The target, DUF6911 family protein from Pectobacteriaceae, presents a face built mostly from β-strands. Acidic residues D14, E24, E46 and D67 are spread across it, R29 adds a positive charge, and F36, T38, V49, W69 and P70 offer less polar surface. The binder is an antibody Fv with a heavy chain (HC) and a light chain (LC). Binder residues carry a chain label here; residues without one belong to the target. Numbering is sequential along each chain shown.

Target sequence: MERIEGKKGTLTIDVINSNESEAECLQLRTEKGFYFMTLGGVKDGEYVVKTYRDLSQPDIEIMILGDNWPAQNITKNFDIVKLVFKEFFDTGNVETRLLN

Starting design: VH: QVQLVESGGGSVQPGRSLRLSCEASGFKFSSKNMHWVRQPPGKGLEWVSSIFSILGLKAYADSVKGRFTISRDNARNSLYLQMNSLRLEDTAFYYCAKLVGYASRSRPGDDYWGQGTLVTVSS VL: QSVLTQPPSASGTPGQRVTISCSGSSSNIRFSSVYWYQQLPGTAPKLLIYRYDKRPSGVPDRFSGSRSGTSASLAISGLRSEDEADYYCAAAIRDFFKGSVFGTGTKVTVL

All structures and binding effects described here are computed from models, and none has been tested by experiment.

In the starting model, HC N33 and HC K98 meet E46, HC F52 and HC L57 cover nonpolar surface, and HC R105 pairs with E24. On the light chain, R30 and R94 both pair with D14, D95 pairs with R29, and F96 and F97 cover the strands between. This is the first incumbent, the design against which changes are compared.

## Design 1: HC L57E + LC F97L

The pair of changes is strongly disfavored by the calculation, and the incumbent stays. HC L57, in CDR-H2, rests against F36 and P70; LC F97, in CDR-L3, covers R29, F36, T38 and W69. Neither replacement is placed reliably in the model. A likely reason is that glutamate brings charge to a nonpolar patch, while leucine gives up an aromatic ring, but the two effects cannot be separated.

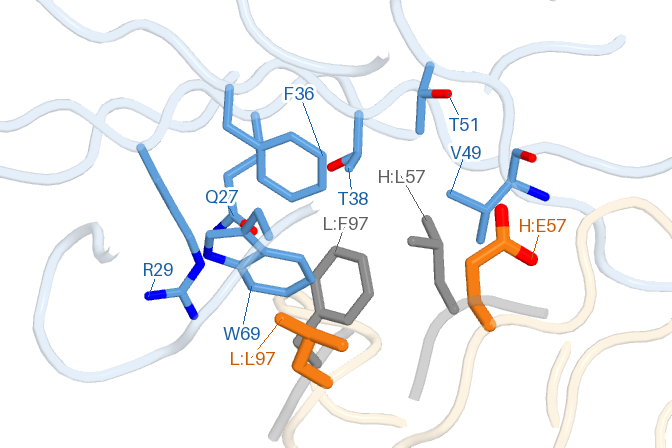
HC L57E and LC F97L near F36, T38 and W69, with old side chains in gray, new ones in orange and target residues in blue. Dashes in these pictures mark polar contacts in a single prediction; the discussion ignores those that don't recur across predictions.

## Design 2: HC L57Y + LC F97I

Computed binding goes down, and the incumbent is kept. The same two positions change, this time without added charge. Again the model does not settle where either new side chain sits, so the contacts offer little explanation. Isoleucine, like leucine, is smaller than phenylalanine and not aromatic, which may leave F36 and W69 less well covered.

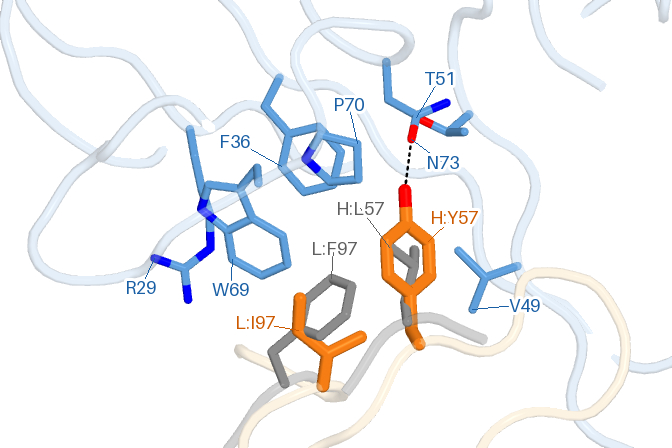
HC L57Y and LC F97I near F36, W69 and P70.

## Design 3: HC N33Y + HC A103K

Predicted affinity decreases, so neither change is carried forward. HC N33, in CDR-H1, hydrogen-bonds to E46 through both backbone and side chain, and its side chain also reaches the backbone of Y47. HC Y33 shifts to V48 and the backbone of V49, and the E46 contacts disappear. HC K103, in CDR-H3, still touches Y47, as alanine does. The lost polar contacts with E46 probably contribute.

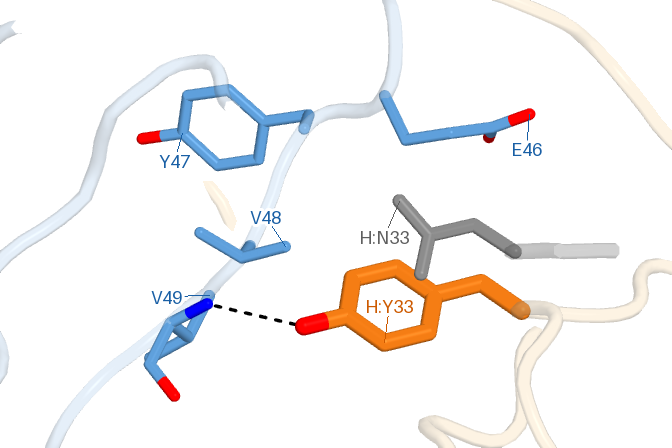
HC N33Y beside E46, Y47, V48 and V49.

## Design 4: HC S31K + HC N33E

The calculation disfavors this pair, and the incumbent remains. HC S31 makes only slight contact with E46, whereas HC N33 is well bonded there. Neither new side chain has a dependable position. A glutamate at HC 33 would put negative charge near the negative E46, a plausible cost. Lysine at HC 31 has the opposite charge, so charge alone does not suggest a penalty from that change.

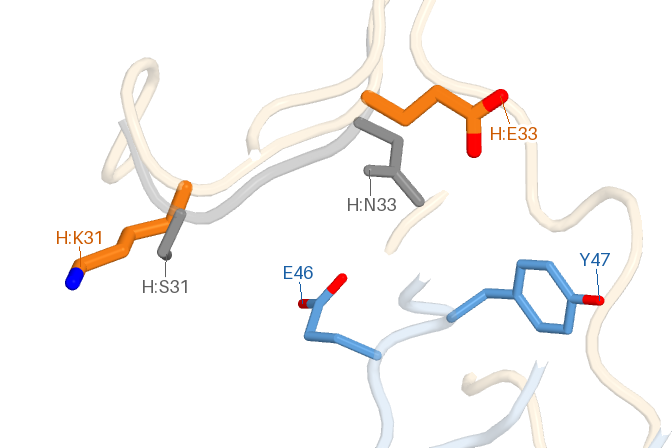
HC S31K and HC N33E near E46 and Y47.

## Design 5: HC S31T + LC R30M

Computed binding is essentially unchanged, and the incumbent stays in place. HC T31 keeps the slight contact that serine has with E46. In CDR-L1, LC R30 loses its salt bridge to D14, and methionine finds no lasting contact in its place. LC R94 also pairs with D14 in the incumbent, which may be why the loss costs so little.

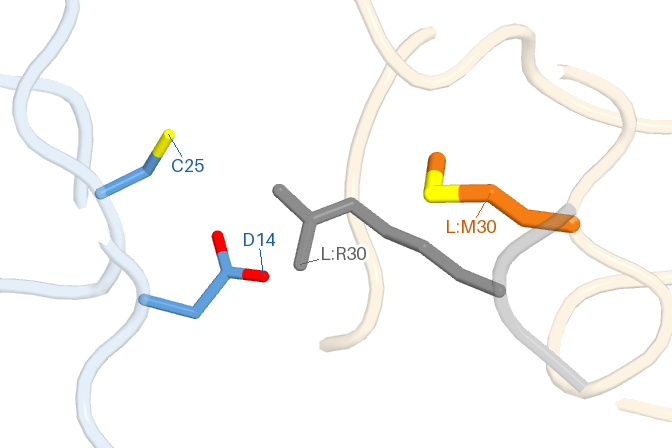
LC R30M near D14 and C25.

## Design 6: HC K58F + HC S104G

Predicted affinity decreases, and both changes are dropped. HC K58, in CDR-H2, only grazes W69, and phenylalanine does no more. HC S104, in CDR-H3, hydrogen-bonds to E24; glycine has no side chain with which to do so. HC N33 also loses its hydrogen bonds to E46 in this model. The missing serine contact is a reasonable partial explanation, though the changes are not tested apart.

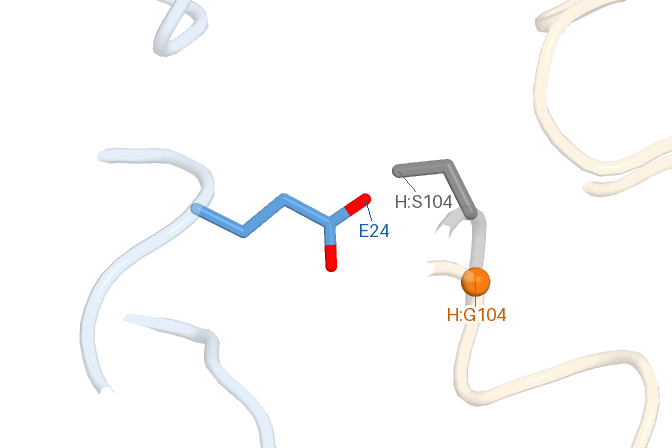
HC S104G near E24.

## Design 7: HC N33R + HC R105M

This pair is strongly disfavored by the calculation, leaving the incumbent as it is. HC N33 has its bonds to E46 and Y47, while HC R105, in CDR-H3, forms a salt bridge with E24 and hydrogen-bonds to the backbone of S21 and A23. Neither replacement is modelled with confidence. Methionine is uncharged and cannot replace the salt bridge, which probably accounts for part of the drop.

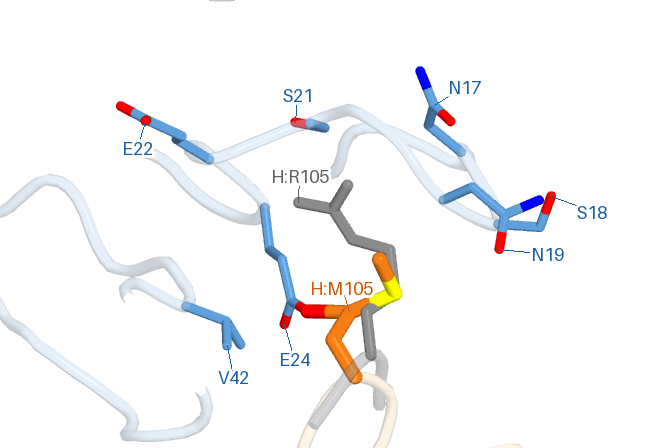
HC R105M near S18, S21 and E24.

## Design 8: HC L57P + LC R94I

The calculation finds no clear difference, and the incumbent is retained. HC P57 leaves F36 and P70 and touches V49 instead. LC I94, in CDR-L3, still lies against D14 but without arginine's salt bridge. LC R30 remains able to pair with D14, which may soften that loss. Some neighboring contacts also fade, including one between HC L55 and T51.

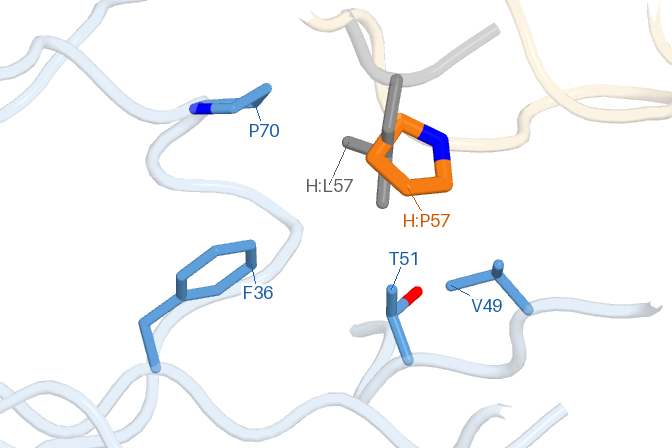
HC L57P near F36, V49 and P70.

## Design 9: HC S106R + HC P108L

Predicted affinity increases, and both CDR-H3 changes enter the new incumbent. HC S106 has only slight contact with E24 and V42; arginine forms a salt bridge with E24, hydrogen-bonds to the backbone of S18 and lies along V42. HC P108 touches nothing steadily, but leucine covers V42, E46 and Y47. Added charge pairing and nonpolar contact both fit the gain, though their shares are unknown.

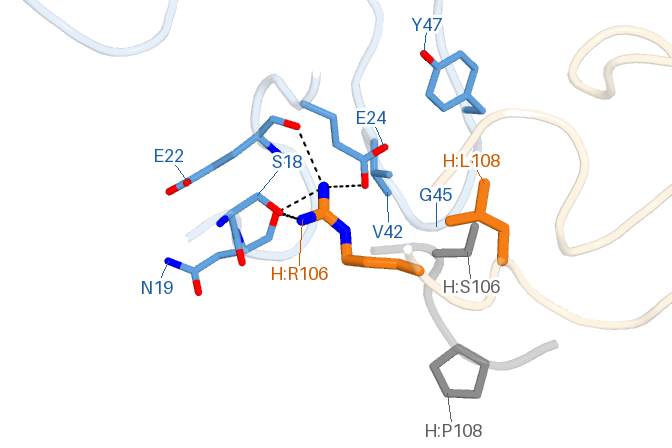
HC S106R and HC P108L near S18, E24, V42 and Y47.

## Design 10: HC I54S + LC F31Y

Computed binding goes up again, and this design becomes the incumbent. HC I54, in CDR-H2, has only light contact with V48, V49 and R53. Serine is smaller and polar, and its side chain hydrogen-bonds to the backbone of V49, a likely contributor. LC residue 31, in CDR-L1, has no steady target contact as either phenylalanine or tyrosine, so the contacts give it no evident role.

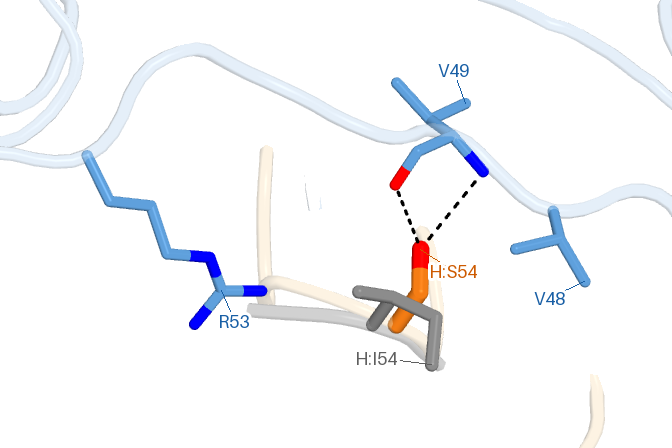
HC I54S near V48, V49 and R53.

## Design 11: HC L108V + LC K98N

Predicted affinity decreases, and the incumbent keeps HC L108 and LC K98. HC V108 still touches E46 and Y47 but no longer V42, consistent with its smaller side chain. LC K98, in CDR-L3, sits near the like-charged R29; asparagine removes that clash of charge, so the contact there does not explain a loss. The smaller residue at HC 108 is the more plausible cause, not a proven one.

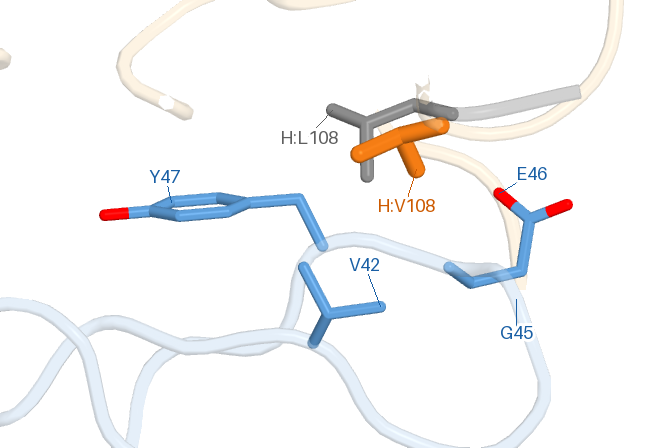
HC L108V near V42, E46 and Y47.

## Design 12: HC V100A + LC F96P

Computed binding stays level, and neither change is adopted. HC residue 100, in CDR-H3, has no steady target contact before or after. LC F96 covers C25, Q27, T38, G40, Y47 and V49, yet LC P96 keeps only Y47. The contacts do not explain why so large a loss of coverage leaves the prediction nearly the same.

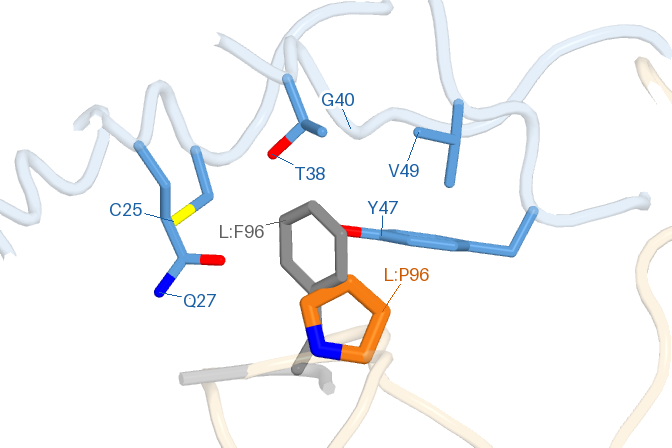
LC F96P near C25, Q27, G40 and V49.

## Design 13: HC R106H + LC D95T

The pair is disfavored by the calculation, and the incumbent holds. HC H106 still touches E24 and V42 but lacks arginine's salt bridge and its hydrogen bonds to the backbone of S18 and S21. LC D95 pairs with R29 and hydrogen-bonds to Q27; threonine retains only slight contact with both. Losing two charge pairings at once is a likely reason, with the shares unresolved.

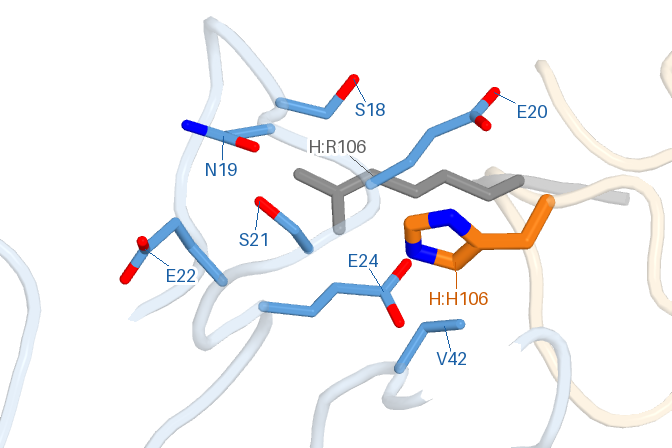
HC R106H near S18, S21, E24 and V42.

## Design 14: HC L55N + HC A103G

The calculation puts this design about level with the incumbent, which therefore stays. In CDR-H2, HC L55 touches V49 and T51; asparagine exchanges this for a side-chain hydrogen bond to the backbone of V49. HC G103 has less contact with Y47 than alanine. A polar gain may be offsetting lost nonpolar contact, but the pair does not show this directly.

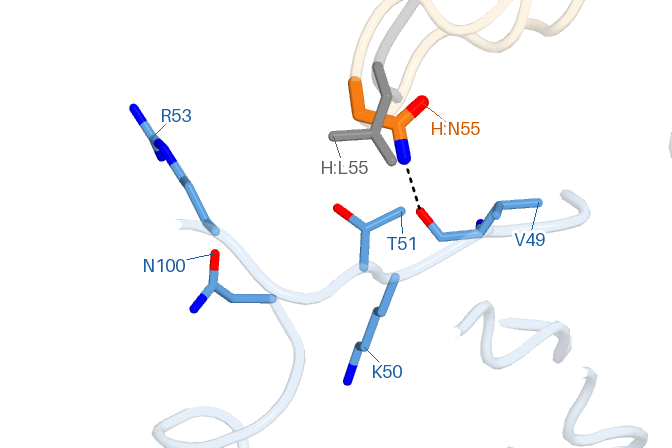
HC L55N near V49, T51 and R53.

## Design 15: HC L55V + HC K98R

Predicted affinity shows no clear shift, and the incumbent is unchanged. HC V55 keeps V49 but loses T51, as its smaller size would allow. HC R98, in CDR-H3, has the same positive charge as lysine and the same slight contact with E46. Both replacements are conservative, which fits the level result.

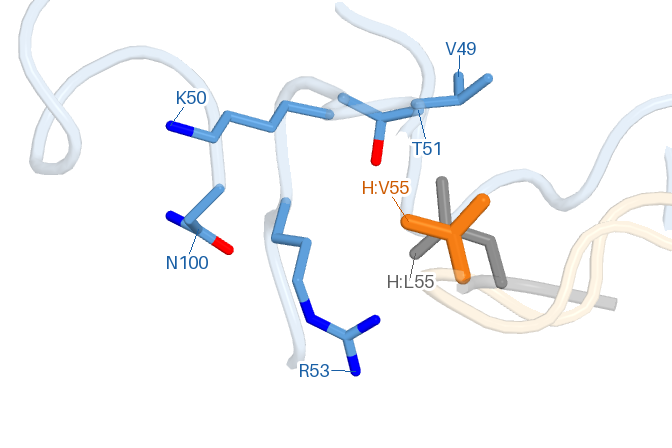
HC L55V near V49, T51 and R53.

## Design 16: HC L55N + HC A103P

The pair is favored by the calculation, and both changes join the incumbent. HC N55 again hydrogen-bonds to the backbone of V49, as in design 14. HC P103 maintains contact with Y47, which glycine largely gives up. With asparagine present in both designs, proline is predicted to suit HC 103 better than glycine. The separate effect of HC L55N remains unknown.

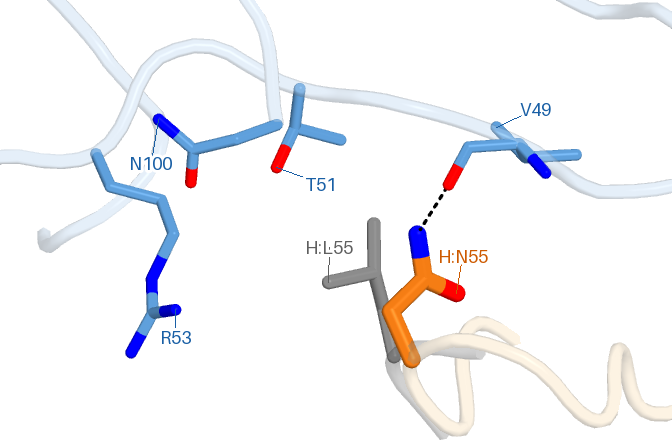
HC L55N near V49, T51 and R53.

## The best design

Design 16 is the overall best, with predicted affinity far above that of the starting design. It carries HC I54S, L55N, A103P, S106R and P108L, together with LC F31Y.

Final design: VH: QVQLVESGGGSVQPGRSLRLSCEASGFKFSSKNMHWVRQPPGKGLEWVSSIFSSNGLKAYADSVKGRFTISRDNARNSLYLQMNSLRLEDTAFYYCAKLVGYPSRRRLGDDYWGQGTLVTVSS VL: QSVLTQPPSASGTPGQRVTISCSGSSSNIRYSSVYWYQQLPGTAPKLLIYRYDKRPSGVPDRFSGSRSGTSASLAISGLRSEDEADYYCAAAIRDFFKGSVFGTGTKVTVL

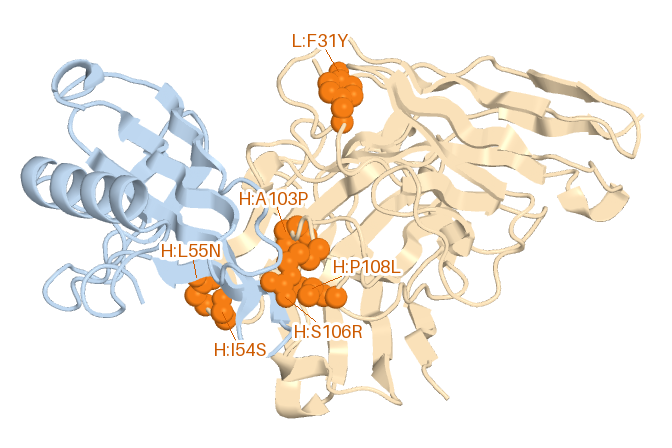
The whole final complex, with the target in pale blue, the binder in pale orange and side chains that differ from the start as orange spheres.

## What this target wants from a binder

The predictions favor positive side chains facing the acidic residues. HC R105 serves E24, HC K32 faces E46 and HC K65 faces D67. HC R106 is favored over histidine or serine, though always in paired changes; in the final model its listed contact is with V42 rather than E24. LC R30 and LC R94 both pair with D14, and replacing either one, each time with a second change elsewhere, has little predicted effect. Removing both is untested.

Near E46 and Y47, a small, uncharged polar residue at HC 33 looks best: tyrosine, glutamate and arginine all appear in disfavored pairs. HC S104 is worth keeping for its bond to E24. Along V48 and V49, the final model uses small polar residues, HC S54 and HC N55, to reach the backbone of V49, although leucine and valine at HC 55 also seem tolerable.

Nonpolar side chains suit the rest. Leucine at HC 108 covers V42 and Y47, and proline at HC 103 lies against Y47. LC F97 covers F36, T38 and W69, and both smaller aliphatic replacements come in disfavored pairs. HC L57 is less strict, since proline is tolerated, but glutamate there is a poor bet. LC F96 makes broad contact, yet its need is uncertain because proline leaves the prediction level.

LC D95 is the suitable negative partner for R29. LC K98 remains a possible weakness beside that same arginine, but its only replacement is tested together with HC L108V, so the question stays open. Overall, the predictions advise against losing the charge pairing at E24, placing negative charge near E46, or trimming the nonpolar contacts around V42, F36 and W69.